# Fitting a helical minibinder to a DUF2188 domain

The site on this DUF2188 domain-containing protein from Achromobacter posed a problem of mixed chemistry. Its strands and loops set hydrophobic side chains beside charged ones, so a binder had to cover the first without burying the second unpartnered.

Target sequence: MIIEIFQRADNMWSFRRIALLGVQEDPGMYPSREAALAAARATYPGETVSEVDSTMDTPPQPHSD

Starting 81-residue minibinder: SLREDFERLWSALSEAESLEEKLEIVEKMENPYLRRVFGRFIRRLMENPDISPESRRKIFYADPDEVFEEFLEAVKRLESQ

Predicted starting complex, target first:
Amino acid sequence: MIIEIFQRADNMWSFRRIALLGVQEDPGMYPSREAALAAARATYPGETVSEVDSTMDTPPQPHSD
Amino acid sequence: SLREDFERLWSALSEAESLEEKLEIVEKMENPYLRRVFGRFIRRLMENPDISPESRRKIFYADPDEVFEEFLEAVKRLESQ
């Protein structure tokens, strides 16, 4: 099944599990995407996480190709 | 067999373009557990606009073995009433 990390309207982060048995939203709110992702992996170890964010979050390499 | 019926269903759901098409396919299944479990699932996706379009697509490409295990769990819960 799929874990979705999302930003709430209040700019806090949360996650939900989308599965046959239903959509399960975590009641926690997290100050960053990374905190929400860590909580999701702790709650549902080994499940696929849907990535909806840009890959531009890769560490920058300003002086090399 | 139930596994074979599930695999045909899951393959057809992955090919259908819209949730309405997917629901029509599910409603034609002979097995009542397949109809009930997957019908409810698709209706939930249709009724929850907060689920991203990417997640709506990706879930139909999940590993069939994982999906079948979750389906069997759903059937088990229905039978324990």

Every structure and effect on binding described here came from a computational prediction, not an experiment. Each variant was compared with the parent sequence, the best design up to that point, and all mutations were in the binder.

## E54K and K58A

With E54K and K58A in helix 4, predicted binding was unchanged. Position 54 only grazed the target with either charge, while Ala58 gave up most of the lysine's packing on target Ile2. Neither side chain seemed essential, and the starting design remained the parent.

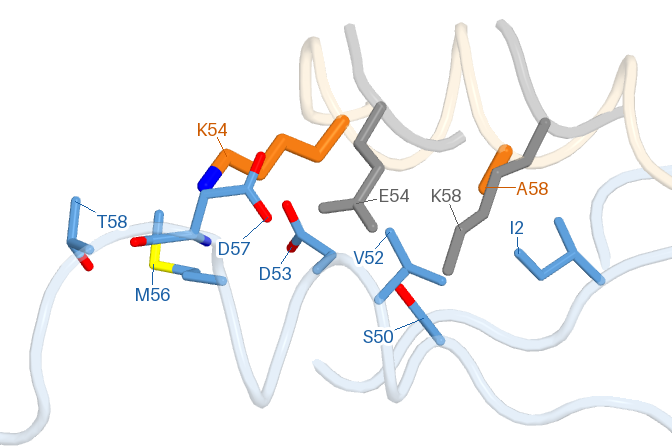
E54K and K58A near target Ile2, Val52 and Asp53, with old side chains gray, new ones orange and target residues blue. Dashes in these pictures mark polar contacts in a single prediction; the text counts only contacts that most of the models share.

## L45F and E70S

The L45F and E70S variant was predicted to bind more weakly and could not be placed reliably. Leu45 had only brushed target Ile18, but Glu70, in helix 5, had packed against the target's Met1, Leu20 and Leu21 and formed a salt bridge with its Arg17. Serine has neither that reach nor that charge.

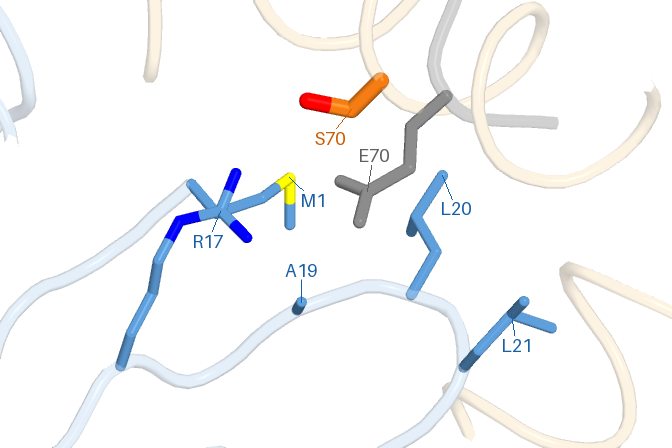
E70S with target Met1, Arg17, Leu20 and Leu21.

## F38Y and E70M

Pairing F38Y with E70M gave a predicted loss and an uncertain binding mode. Tyrosine added a hydroxyl to a helix 3 ring that had rested on target Leu20, and methionine kept length at position 70 without the carboxylate. Either could have been responsible.

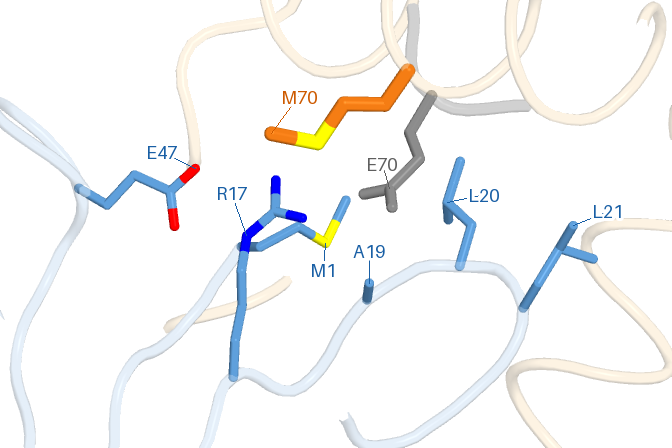
E70M with target Met1, Arg17, Leu20 and Leu21.

## S55D and E70V

S55D with E70V reduced predicted binding, again leaving no dependable model of the complex. Ser55, in helix 4, had hydrogen-bonded to target Glu4 and Ser50, where an aspartate would probably be repelled by the acid. Valine also removed the polar end of Glu70.

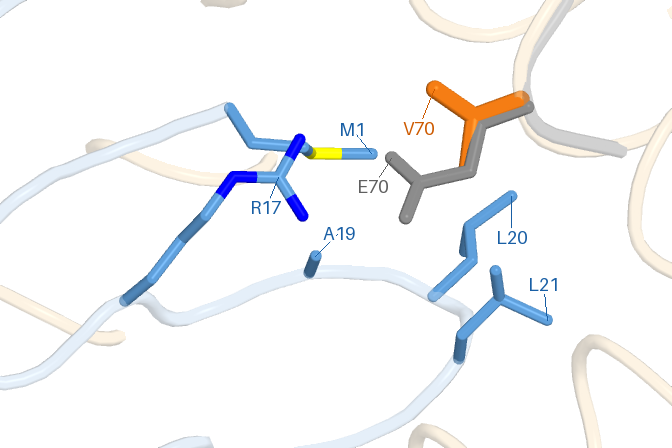
E70V laid onto the parent's pose, with target Met1, Arg17, Leu20 and Leu21.

## E54L and E73N

E54L and E73N made no appreciable difference to predicted binding. Leu54 merely skimmed target Ser50, and Asn73 lost the glutamate's faint contact with target Leu21. Both positions appeared peripheral.

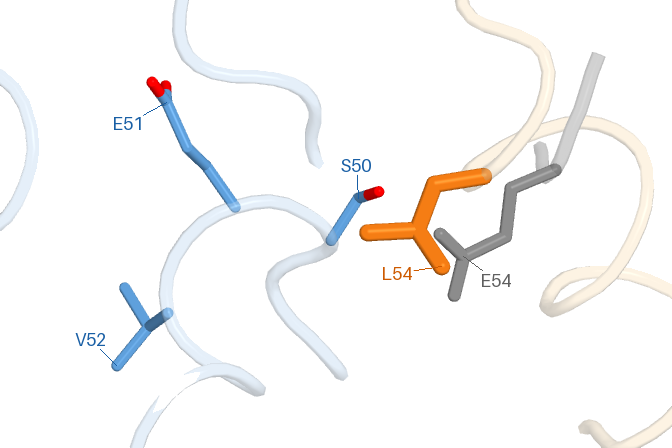
E54L beside target Ser50, Glu51 and Val52.

## R44M and A62L

R44M with A62L produced a large predicted gain and became the parent sequence. In helix 3, Arg44 had hydrogen-bonded to the backbone of target Leu21. Met44 instead lay against target Gly22 and Val23, while binder Arg40 took over that bond. Loop residue Leu62 reached target Met1 and Ile2, which alanine had not, and binder Glu66 bonded to the Met1 backbone. Broader hydrophobic coverage plausibly explained the gain, though neither mutation was tested alone.

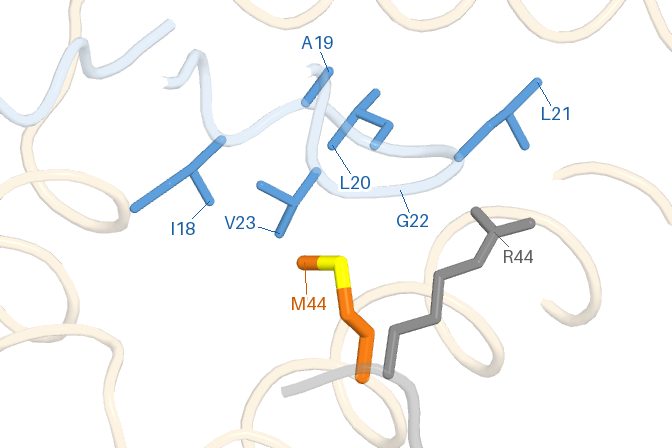
R44M with target Leu21, Gly22 and Val23.

## S55T and R56I

The variant carrying S55T and R56I was predicted to bind more tightly, and both were carried forward. Thr55 kept the hydrogen bonds to target Glu4 and Ser50 and, with its extra methyl, added packing on Ile2 and Ser50. Position 56 had no steady contact before or after. Binder Phe41 also gained target Met1 and Ile18, although binder Asp50 lost its backbone bond to target Arg16.

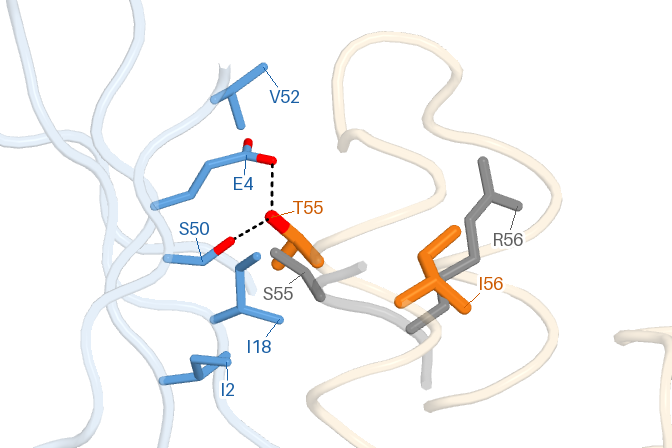
S55T and R56I with target Ile2, Glu4 and Ser50.

## V37M and L62G

Predicted binding fell with V37M and L62G. Met37 extended the valine's contact from target Leu20 to Leu21, but Gly62 abandoned target Met1, Ile2 and Thr48, and binder Glu70 lost its salt bridge. Uncovering that patch, perhaps with a looser loop, was the likelier cause.

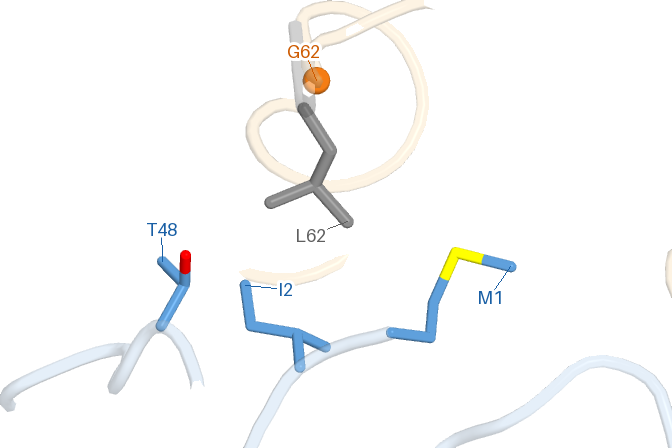
L62G with target Met1, Ile2 and Thr48.

## S52T and R77L

S52T and R77L together brought a predicted loss. Loop residue Thr52 retained serine's contacts and added packing and a hydrogen bond to target Glu4. In helix 5, Leu77 sat on target Leu21 as the arginine had. These contacts did not explain the decline.

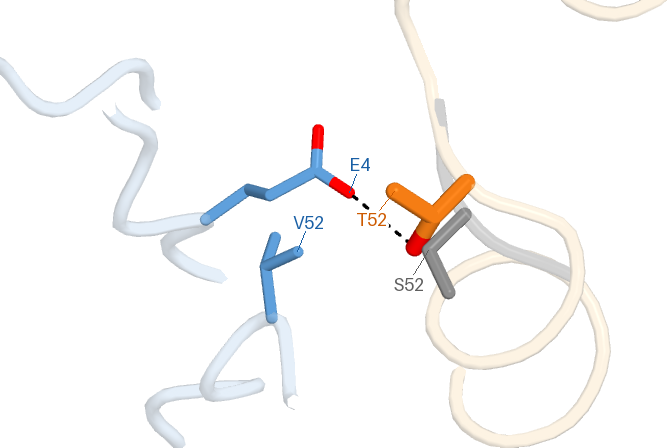
S52T with target Glu4 and Val52.

## T55V and E70Q

With T55V and E70Q, the design was predicted to bind far more weakly. Both mutations roughly preserved shape while altering chemistry. Val55, lacking the hydroxyl, could not hydrogen-bond to target Glu4 or Ser50. Neutral Gln70 still touched target Met1 but lost Leu20 and the Arg17 salt bridge. Shape alone seemed insufficient at one or both positions.

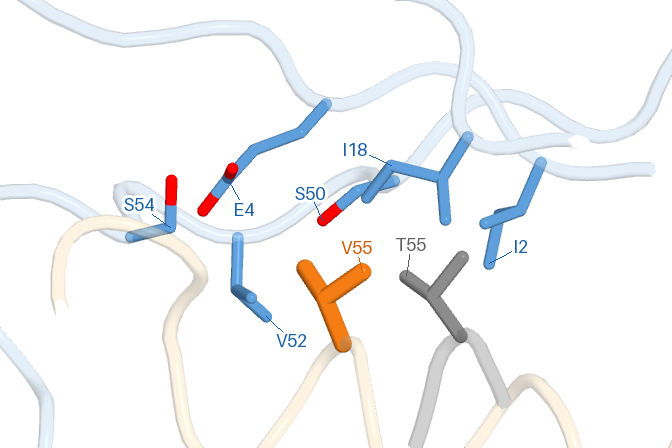
T55V with target Ile2, Glu4 and Ser50.

## L45G and R77N

A large predicted loss followed L45G and R77N. The short, polar Asn77 scarcely reached target Leu21. Leu45 had contributed little direct contact, but glycine may have destabilized helix 3, where Phe41 lost its hold on target Met1.

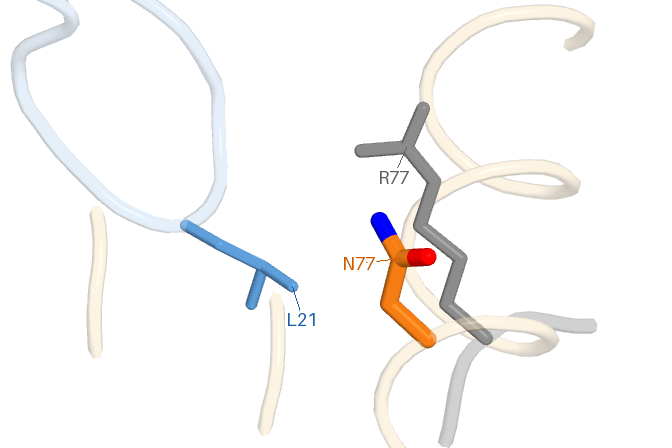
R77N beside target Leu21.

## K22R and R77V

K22R with R77V improved predicted binding and gave the next parent sequence. Val77 kept the packing on target Leu21. In helix 2, where Lys22 had made no steady contact, Arg22 formed a salt bridge with Asp65 in the target's C-terminal tail. Binder Glu17 paired backbone to backbone with that aspartate, and binder Leu19 and Glu20 hydrogen-bonded to target His63. Engaging the tail may have helped, but the mutations were not separated.

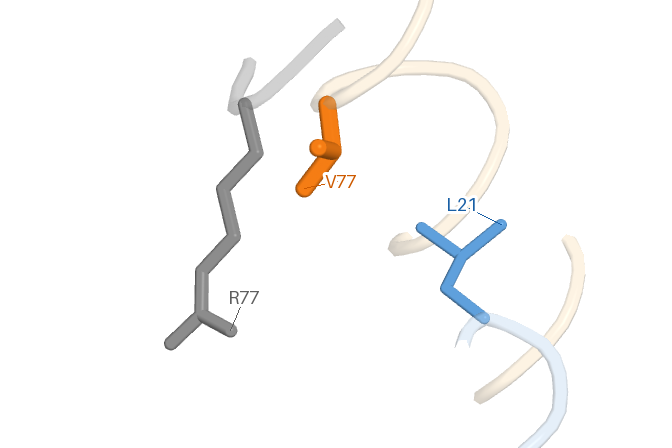
R77V beside target Leu21.

## I51V and T55Q

Predicted binding was sharply reduced by I51V and T55Q. The shorter loop residue Val51 drew back from target Ile18. Gln55 still bonded to target Glu4 but lost Ser50, and binder Ser52 lost its backbone bond to Glu4. Glutamine was probably too long to let this loop settle against the strand.

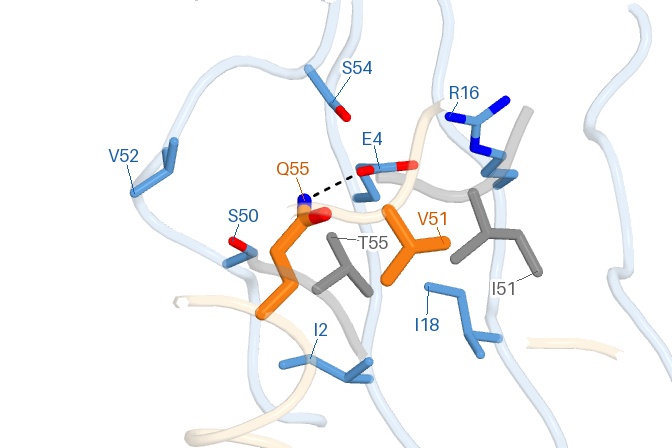
T55Q and I51V with target Glu4, Ile18 and Ser50.

## M44W and L62Y

Introducing M44W and L62Y caused a steep predicted loss. Trp44 kept target Val23 but traded Gly22 for Ile18. Tyr62 bonded to the target's Met1 backbone yet left Thr48, and binder Phe41 lost Met1. The bulky rings may have fitted less well than the aliphatic chains they replaced.

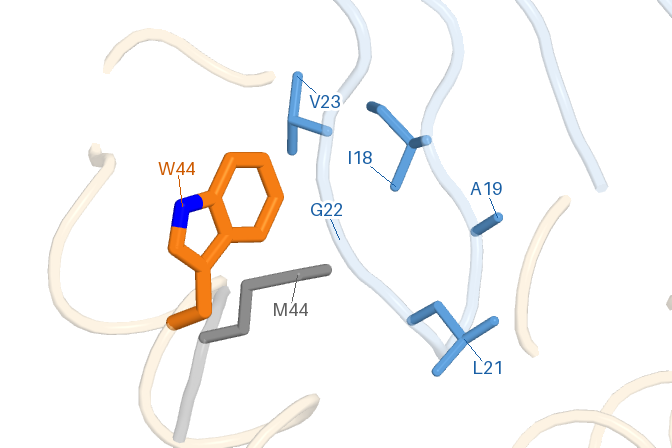
M44W with target Ile18, Gly22 and Val23.

## E17D and M46L

E17D and M46L left predicted binding about the same, so the parent stood. Loop residue Asp17 lost the backbone pairing with target Asp65, and Leu46, in helix 3, lost methionine's packing and backbone bond to target His63. These particular tail contacts appeared dispensable.

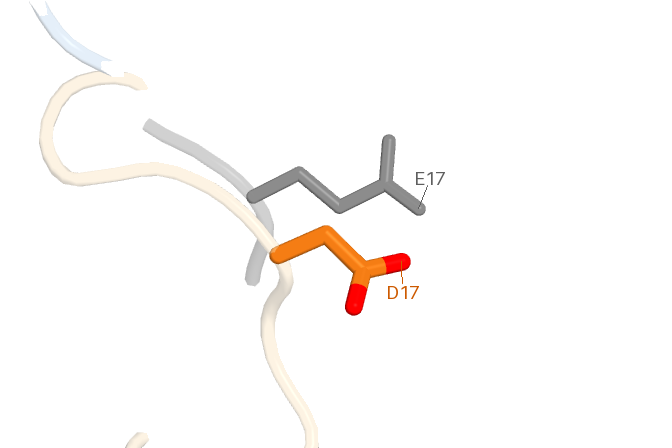
E17D, with no target residue close enough to be drawn.

## N48R and I56T

Neither a predicted gain nor a loss came from N48R and I56T. Loop residue Asn48 had grazed target Val23, whereas Arg48 paired with target Glu25 but approached the like-charged Arg16. Binder Asp50 acquired the opposite pairing, so attraction and repulsion may have cancelled. Position 56 stayed marginal, and neither mutation was kept.

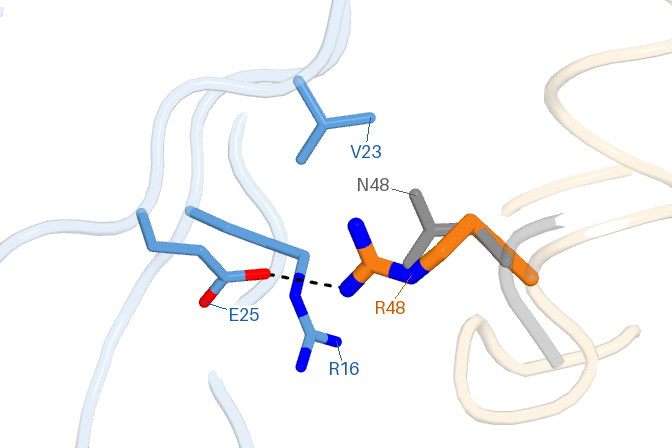
N48R with target Arg16, Val23 and Glu25.

## K28Q and T55E

The K28Q and T55E variant was predicted to bind much more weakly. Position 28, in helix 2, had no steady contact in either form. Glu55 replaced threonine's hydrogen bonds with a negative charge beside target Glu4, and binder Ser52 lost its grip on target Glu4 and Val52. Repulsion was the probable cause, consistent with the earlier aspartate variant.

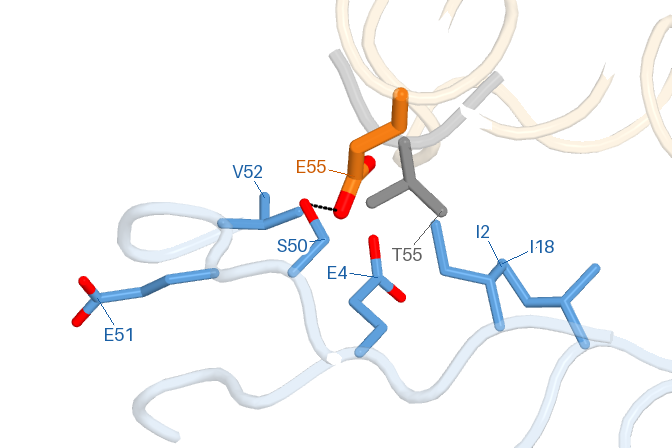
T55E with target Glu4, Ser50 and Val52.

## E20F and L62M

Predicted binding held steady with E20F and L62M, which were not adopted. Phe20, in helix 2, gave up the glutamate's contacts with target His63. Met62 lost target Thr48 but still covered Met1, as did binder Val67, suggesting that another flexible hydrophobic chain could stand in for leucine.

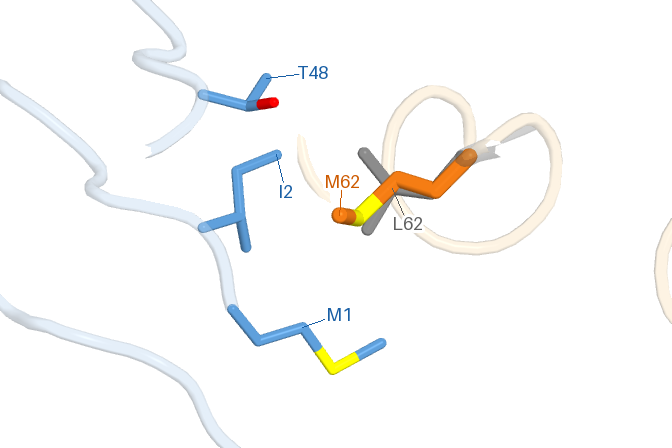
L62M with target Met1, Ile2 and Thr48.

## What this target wants from a binder

The best design combined K22R, R44M, S55T, R56I, A62L and R77V. It was predicted to bind far more tightly than the starting design, with a confidently modelled interface.

Final sequence: SLREDFERLWSALSEAESLEERLEIVEKMENPYLRRVFGRFIRMLMENPDISPETIRKIFYLDPDEVFEEFLEAVKVLESQ

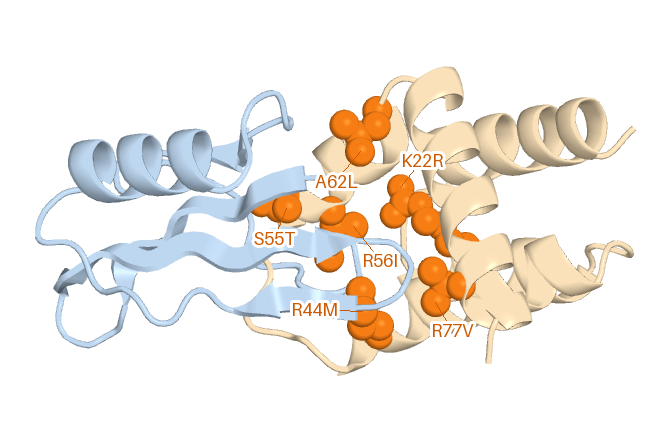
The final complex, with the target pale blue, the binder pale orange and side chains that differ from the start as orange spheres.

The predictions favored hydrophobic coverage of the target's Met1, Ile2 and the stretch from Ile18 to Val23. Binder Val37, Phe38, Phe41, Ile51, Ile59 and Val77 supplied it, together with methionine at 44 and leucine or methionine at 62. The variant with large aromatics at 44 and 62 fared poorly, as did those with glycine at 45 or 62.

At the polar edge, the predictions favored a small hydroxyl side chain at binder position 55, threonine in the best design, facing target Glu4 and Ser50, with binder Ser52 bonding to Glu4 through its backbone. Acidic, longer or purely hydrophobic replacements at 55 all accompanied predicted losses. So did every replacement of binder Glu70, which in the final model bonded to the target's Met1 backbone and packed on Met1 and Leu20, no longer pairing with Arg17. Binder Arg22 offered a useful-looking partner for target Asp65, although several neighboring tail contacts could be shed. Because mutations always came in pairs, these preferences remained inferences.